The starting design is an antibody Fv that sits across two helical stretches and a loop of a bacterial GTP pyrophosphokinase, (p)ppGpp synthetase II. Every structure and binding outcome described here comes from prediction, and none has been measured.

Target sequence: MYLFDSLKEVATQYLPESQIEALRQAYLIARDAHEGQTRSSGEPYIIHPIAVARILAEMRLDYETLMAALLHDVIEDTEVTKEDLDSRFGSTVAELVDGVSKLDKLKFRDRKEAQAENFRKMIMPWPMISA

Starting design: VH: EVQLVESGGGLVQPGGSLRLSCAASGYFLKTLEIHWVRQAPGKGLEWVGMISINNGRTRFNPNFKDRFTISADTSKNTAYLQMNSLRAEDTAVYYCATDDLIIGILDYWGQGTLVTVSS VL: DIQMTQSPSSLSASVGDRVTITCKSSQSIISSKTGKNRLAWYQQKPGKAPKLLIYWALSLLSGVPSRFSGSGSGTDFTLTISSLQPEDFATYYCQQSLDDPWTFGQGTKVEIK

Modelled complex:
């Protein structure tokens, strides 16, 4: 939970409490999905999705985009399917996570800025579904 | 954090029907998937099926699909188990439980509600 | 359906004894995607709902005493209580979550004598 606070600090500036709780739920799922995984630098892997989400929160993107950033590797790394994400978090989050997984196959640098740019590019060519 | 309370159990004659409720409370409940598990007196556990509160997707144990249905009322954060054509062997404590998406376990359970099918 | 067979159906043991319960699945329950065994162990006391002890065959849930451990892979799994305590008198169930329907073992009743 301590790691989530860095995202919460930014997100609470513009998102209501109900959406902060949704982000927290997405964080807990992402944390469990990456339990025991580390980056090549030795730090817990969950730090990476949090850093991506924080960059997007600094850009004031909607809470569904932030949840998708937290969950962006879940389809690749776990038993969870797009249908499972749809069932749990709705079609907007499921489509965003699925779309980013497809973009990550285009050999990007393993940096938080590159991943945040992937999400930004998706927002521009893909209008927000829940709007 | 999630709390589950089953209700609606009781005595019913063979061939009758009964609807059980599983009311959920706690944090952000729209992501819940509710499972029904039953246990006949002195017997083991049997998975009945599940429903997603968010979109109503269900999965069933084939043994029950023809007599039981699972539904939900998202506005009440409540899942329902409709049991029809009840038989004596359906006598059991019926539990509801939540699953963990990543791990595939039943982590929160209600207290159970007893259904007795007898003449 | 994946059948789960537990053994023994019941056992009696003294406080301090090492207790071993086995669970065998009719087919492998390893996820091909993650390599995790989709196996859980539950404890159930009379009149109460089951309580999760172990997940992914090996992982102890936070707050569960360290005398509980799981081992095995594929089709053969074991729950071990290293030093039986009076509060461990209960029925234990294994459960697979690889395929629907989710299925439980028949249960193993542990009696303290």

Binder residues carry VH or VL and are numbered sequentially along each chain, not by an antibody scheme. Residues without a prefix belong to the target.

VH T31, VH E33 and VH D99 gather around the target's helical R88, the acidic pair forming salt bridges with it, while CDR-H2 runs along D84 to S87. VH F28 rests on E21 and A22 in the other helical stretch, and VH L101 and VH I102 span the two. On the light side, CDR-L1 meets the target loop at T78 and E79. Each mutant is built on and compared with the best design so far, its parent.

The first mutant combines VL S31I and VL K33R in CDR-L1, and it underperforms in silico, so neither change is kept. In the parent, VL S31 hydrogen-bonds to E79, and VL K33 lies against T78 while bonding to the backbone of I75 and T78. The mutant cannot be placed reliably on the target. Isoleucine has no hydroxyl to offer E79, and arginine may fit the lysine's site poorly, but either change could be responsible.

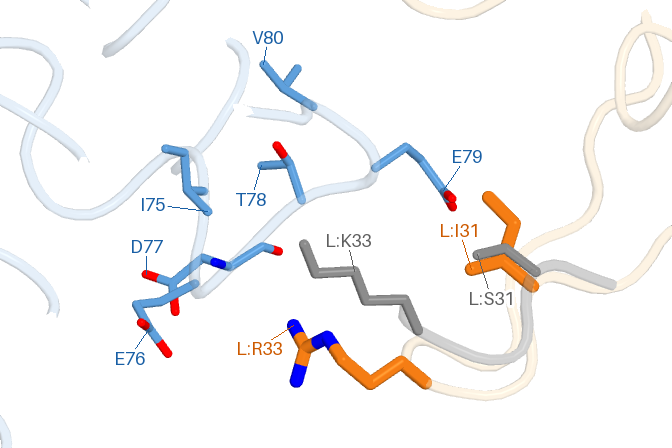
VL S31I and VL K33R are overlaid on the parent's pose beside I75 to V80, with old side chains gray, new ones orange and target residues blue. Here and below, any dashes link polar atoms that lie close in one sampled model; only those that persist from model to model count as bonds in the text.

VH F28Y in CDR-H1 together with VH N54R in CDR-H2 is predicted to strengthen binding, and this mutant becomes the parent. The tyrosine keeps a ring against E21, adds a hydrogen bond to it, and leans on Q25 instead of A22. The arginine trades the asparagine's bonds to the D86 and S87 backbone for one to the R88 backbone, laying its long side chain along S87, R88 and F89. Both look useful, though their contributions cannot be separated.

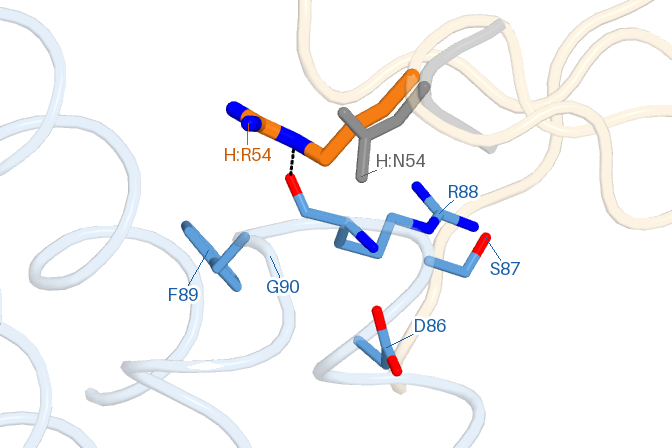
VH N54R is shown with target residues D86 to G90.

With VH S52R, also in CDR-H2, predicted affinity is far lower, and the serine stays. In the parent it hydrogen-bonds to both the backbone and the side chain of S87. No trustworthy pose emerges for the mutant. My reading is that a site close enough for serine to reach the target's backbone leaves no room for arginine.

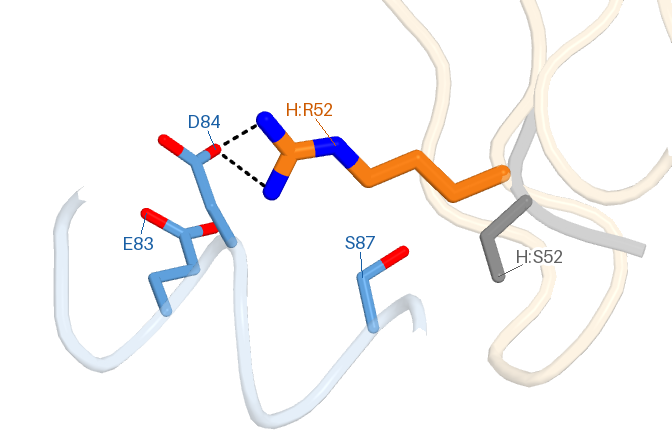
VH S52R appears beside E83, D84 and S87.

VL R38K in CDR-L1 leaves predicted affinity about the same and is not adopted. Arginine and lysine each lie against E79 and form a salt bridge with it, so either way of presenting a positive charge seems to serve.

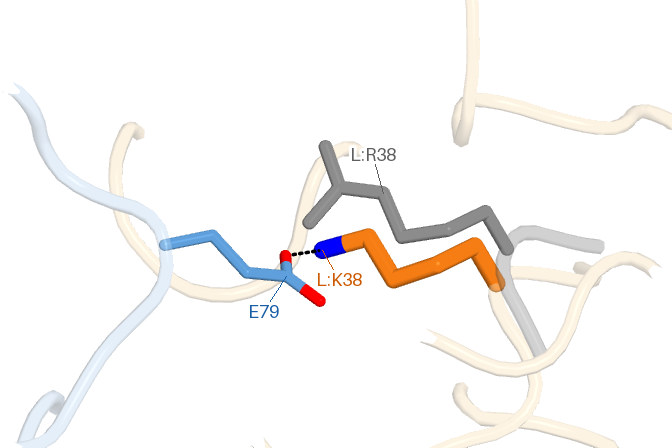
VL R38K is drawn with the target's E79.

The CDR-H3 change VH I103R outperforms the parent in silico and is carried forward. The isoleucine has no lasting contact with the target, whereas arginine reaches across D32 and forms salt bridges with D32 and E35. Pairing with this acidic patch is the likely source of the gain. The wider interface also adjusts: VH R57 gains a salt bridge to E83 and VL Y55 settles against E35, while VL R38 loses its salt bridge and the S87 side chain loses its bonds to VH E33 and VH S52.

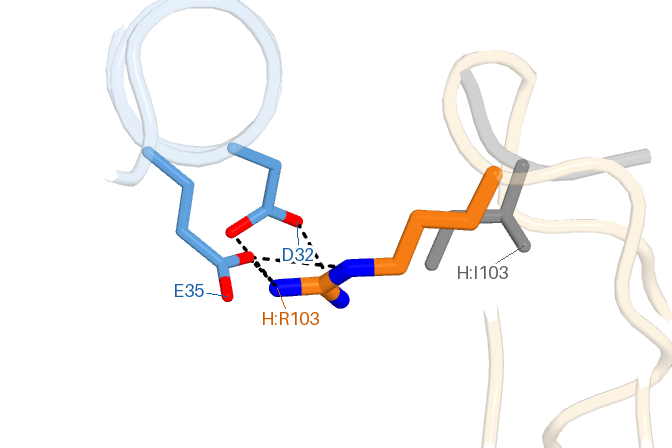
VH I103R is shown with D32 and E35.

VH R57Y, back in CDR-H2, is predicted to weaken binding, so the parent stands. The arginine pairs with E83 and D84 and hydrogen-bonds to S87, but the tyrosine finds no stable partner. VH E33 and VH S52 recover their bonds to S87, while VH D99 loses its salt bridge to R88. A neutral ring appears to be a poor substitute for a cation facing neighboring carboxylates.

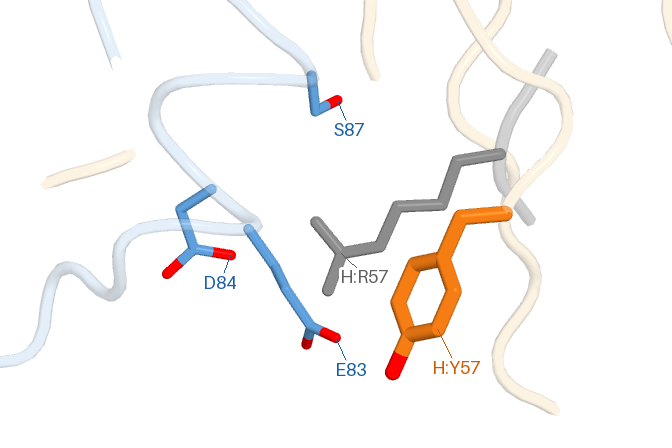
VH R57Y is seen alongside E83, D84 and S87.

The mutant carrying VH I102N in CDR-H3 underperforms by a wide margin in silico and is dropped. Isoleucine nestles against I29, D32 and A33. Asparagine instead contacts A33 and E79 and hydrogen-bonds to their backbones. CDR-H1 picks up some packing on Q25 and I29, but R88 loses its contact with VH L101 and its bond to the VH D99 backbone. The new polar bonds probably cannot repay the loss of hydrophobic packing on the helix.

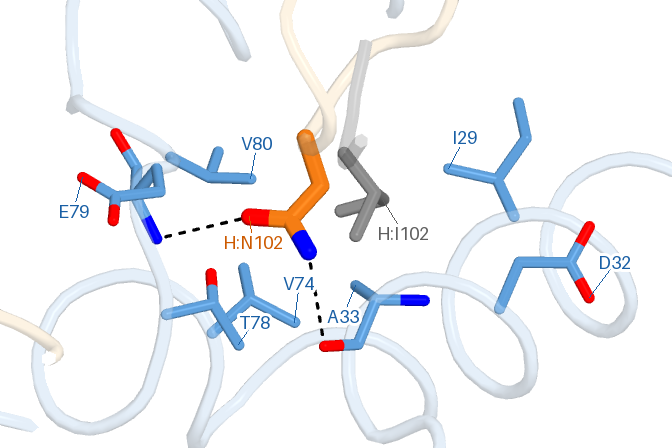
VH I102N is drawn among I29, D32, A33, V74 and T78 to V80.

For VH D100N, in the same loop, predicted binding is essentially unchanged, and the aspartate remains. The parent holds that aspartate near the like charge of D32, and asparagine replaces the repulsion with a hydrogen bond. One might expect a gain, but VH R103 also stops resting on D32, which may offset it.

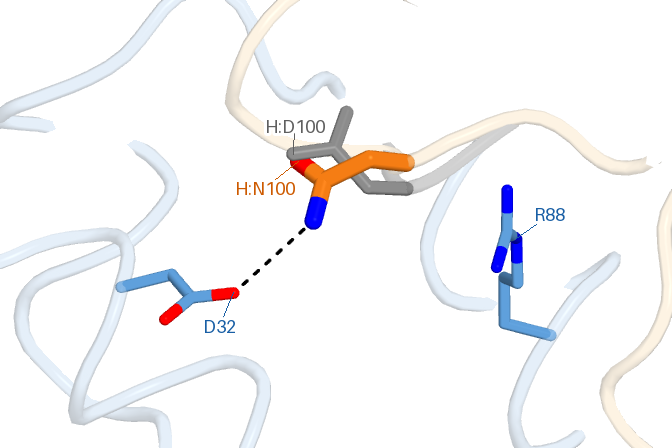
VH D100N is shown with D32 and R88.

Predicted affinity is lower with VH Y28D in CDR-H1, so the tyrosine is retained. Its ring covers E21, A22 and Q25 in the parent, while the aspartate makes no persistent contact, and VH E33 no longer lies against R88. Losing the broad aromatic surface probably matters, and a negative charge near E21 may add to the cost.

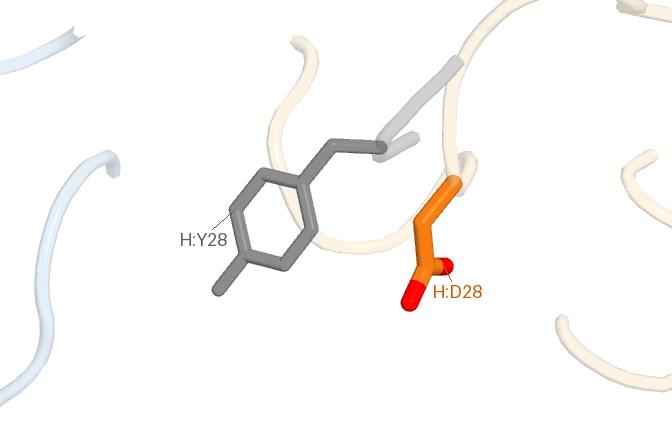
VH Y28D is shown with the parent binder superimposed on the mutant's pose.

Pairing VL S31G with VL K36R in CDR-L1 gives higher predicted affinity, and both changes pass into the parent. Glycine gives up the serine's hydrogen bond and only grazes E79, but the backbones of VL S32, VL K33 and VL T34 now all bond to that glutamate. VL R36 reaches the backbone of E35, where the lysine had no regular partner. Against this, VL K33 loses its bond to the T78 backbone and VL R38 its packing against E79. Glycine may let the loop curl around the carboxylate, although the gain could equally come from the arginine.

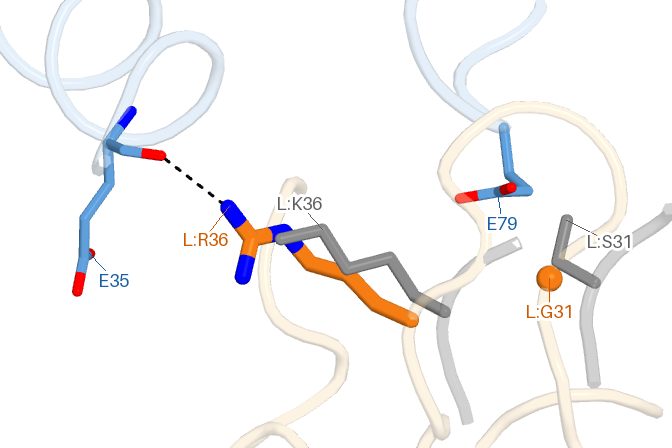
VL S31G and VL K36R appear with E35 and E79.

VH R57S with VL R36L is predicted to weaken binding sharply, and both arginines stay. In CDR-H2, serine merely brushes S87, giving up the arginine's contact with E83 and salt bridge to D84. In CDR-L1, the leucine side chain cannot bond to the E35 backbone and has no settled contact. Packing also thins elsewhere, including that of VH Y28 on E21 and VH I102 on D32. The result agrees with the earlier cost of replacing VH R57, but it does not tell us each change's share.

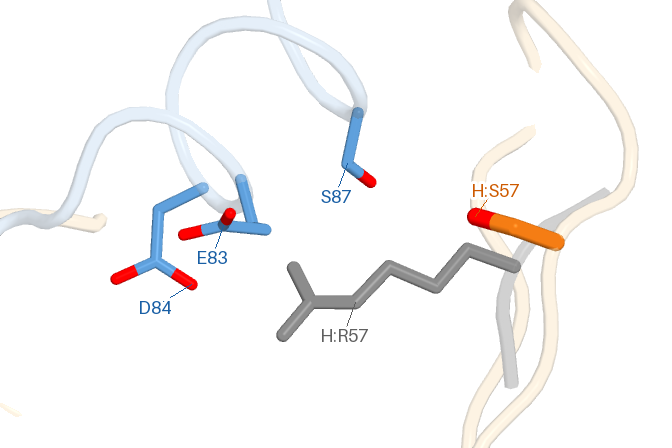
VH R57S is drawn beside E83, D84 and S87.

Combining VH R54T in CDR-H2 with VH D99Y in CDR-H3 makes predicted affinity much lower, and the pair is discarded. Threonine preserves the bond to the R88 backbone and the contact with F89, but lies on R88 in place of S87 and G90. Tyrosine keeps its own backbone bond to R88 yet cannot form the aspartate's salt bridge. The bridge from VH R57 to D84 goes too. I suspect the lost charge pairing, though neither change is tested alone.

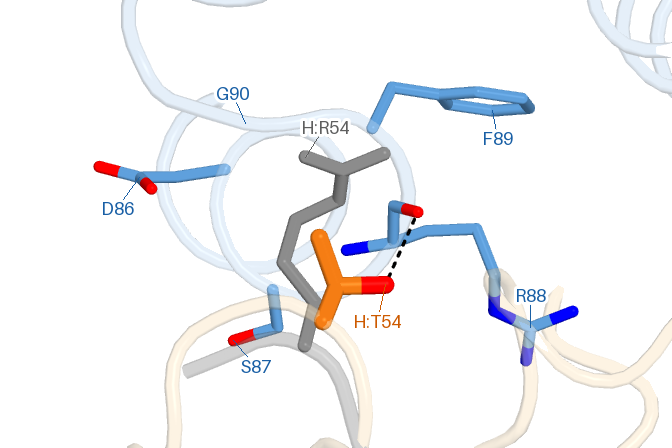
VH R54T is shown against the stretch from D86 to G90.

VH T31S in CDR-H1 performs about level with the parent in silico, and threonine is kept. Serine retains the backbone hydrogen bond to R88 and the packing against it, losing only the contact with F89. The threonine's methyl group therefore seems to contribute little.

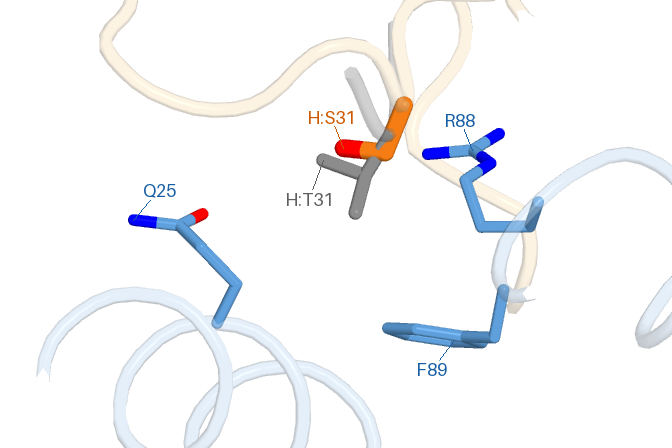
VH T31S appears with Q25, R88 and F89.

The CDR-H3 mutant with VH D100Y and VH R103N greatly underperforms in silico, leaving the parent in place. The tyrosine removes the like charge near D32, rests on Q25 and bonds to R88 through its backbone. The asparagine hydrogen-bonds to D32, but the arginine's salt bridges to D32 and E35 are gone. The loop seems to shift, since VH L101 leaves V80 for L28 and D32, and VH D99 loses its salt bridge to R88. Lost charge pairing and displacement by the bulky ring are both plausible causes.

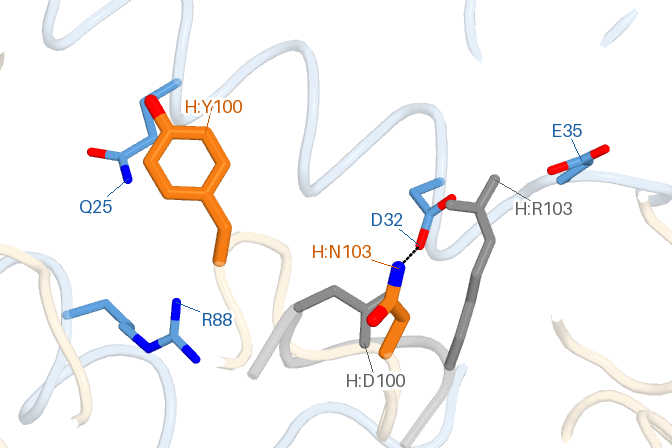
VH D100Y and VH R103N are drawn with Q25, D32, E35 and R88.

The best design overall carries VH F28Y, VH N54R, VH I103R, VL S31G and VL K36R. Its predicted affinity is far higher than that of the starting design, and its interface is modelled with confidence.

Final design: VH: EVQLVESGGGLVQPGGSLRLSCAASGYYLKTLEIHWVRQAPGKGLEWVGMISIRNGRTRFNPNFKDRFTISADTSKNTAYLQMNSLRAEDTAVYYCATDDLIRGILDYWGQGTLVTVSS VL: DIQMTQSPSSLSASVGDRVTITCKSSQSIIGSKTGRNRLAWYQQKPGKAPKLLIYWALSLLSGVPSRFSGSGSGTDFTLTISSLQPEDFATYYCQQSLDDPWTFGQGTKVEIK

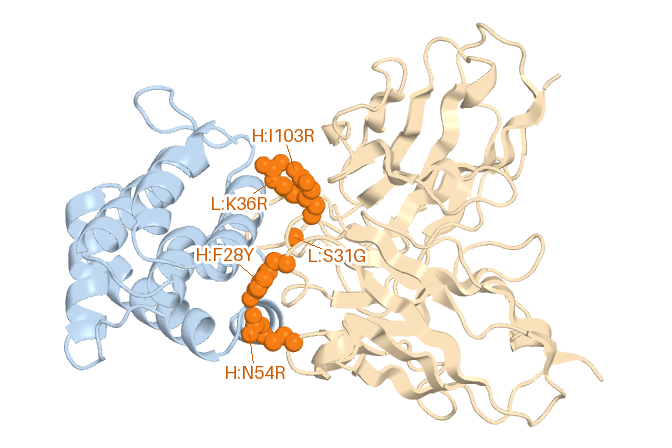
The whole final complex is shown with the target pale blue, the binder pale orange and the side chains that differ from the start as orange spheres.

For this target, the predictions favor a binder that meets the acidic patches with positive charge: arginine at VH 103 for D32 and E35, arginine at VH 57 for E83 and D84, and either arginine or lysine at VL 38 near E79. The target's R88 takes the opposite treatment, held between VH E33 and VH D99. Between these charged sites, the models favor hydrophobic packing around I29 from VH L101 and especially VH I102, with an aromatic ring at VH 28 over E21 to Q25. Glycine at VL 31, in a loop whose backbone cradles E79, and arginines at VL 36 and VH 54 that reach the target's backbone also belong to the favored set, though each arrived with another change.

Conservative swaps at VH 31 and VH 100 make little predicted difference. What the predictions argue against is bulk at VH 52, a polar residue at VH 102, a short acid at VH 28, and changes that give up the salt bridges of VH R57, VH D99 or VH R103, even when new hydrogen bonds appear in exchange.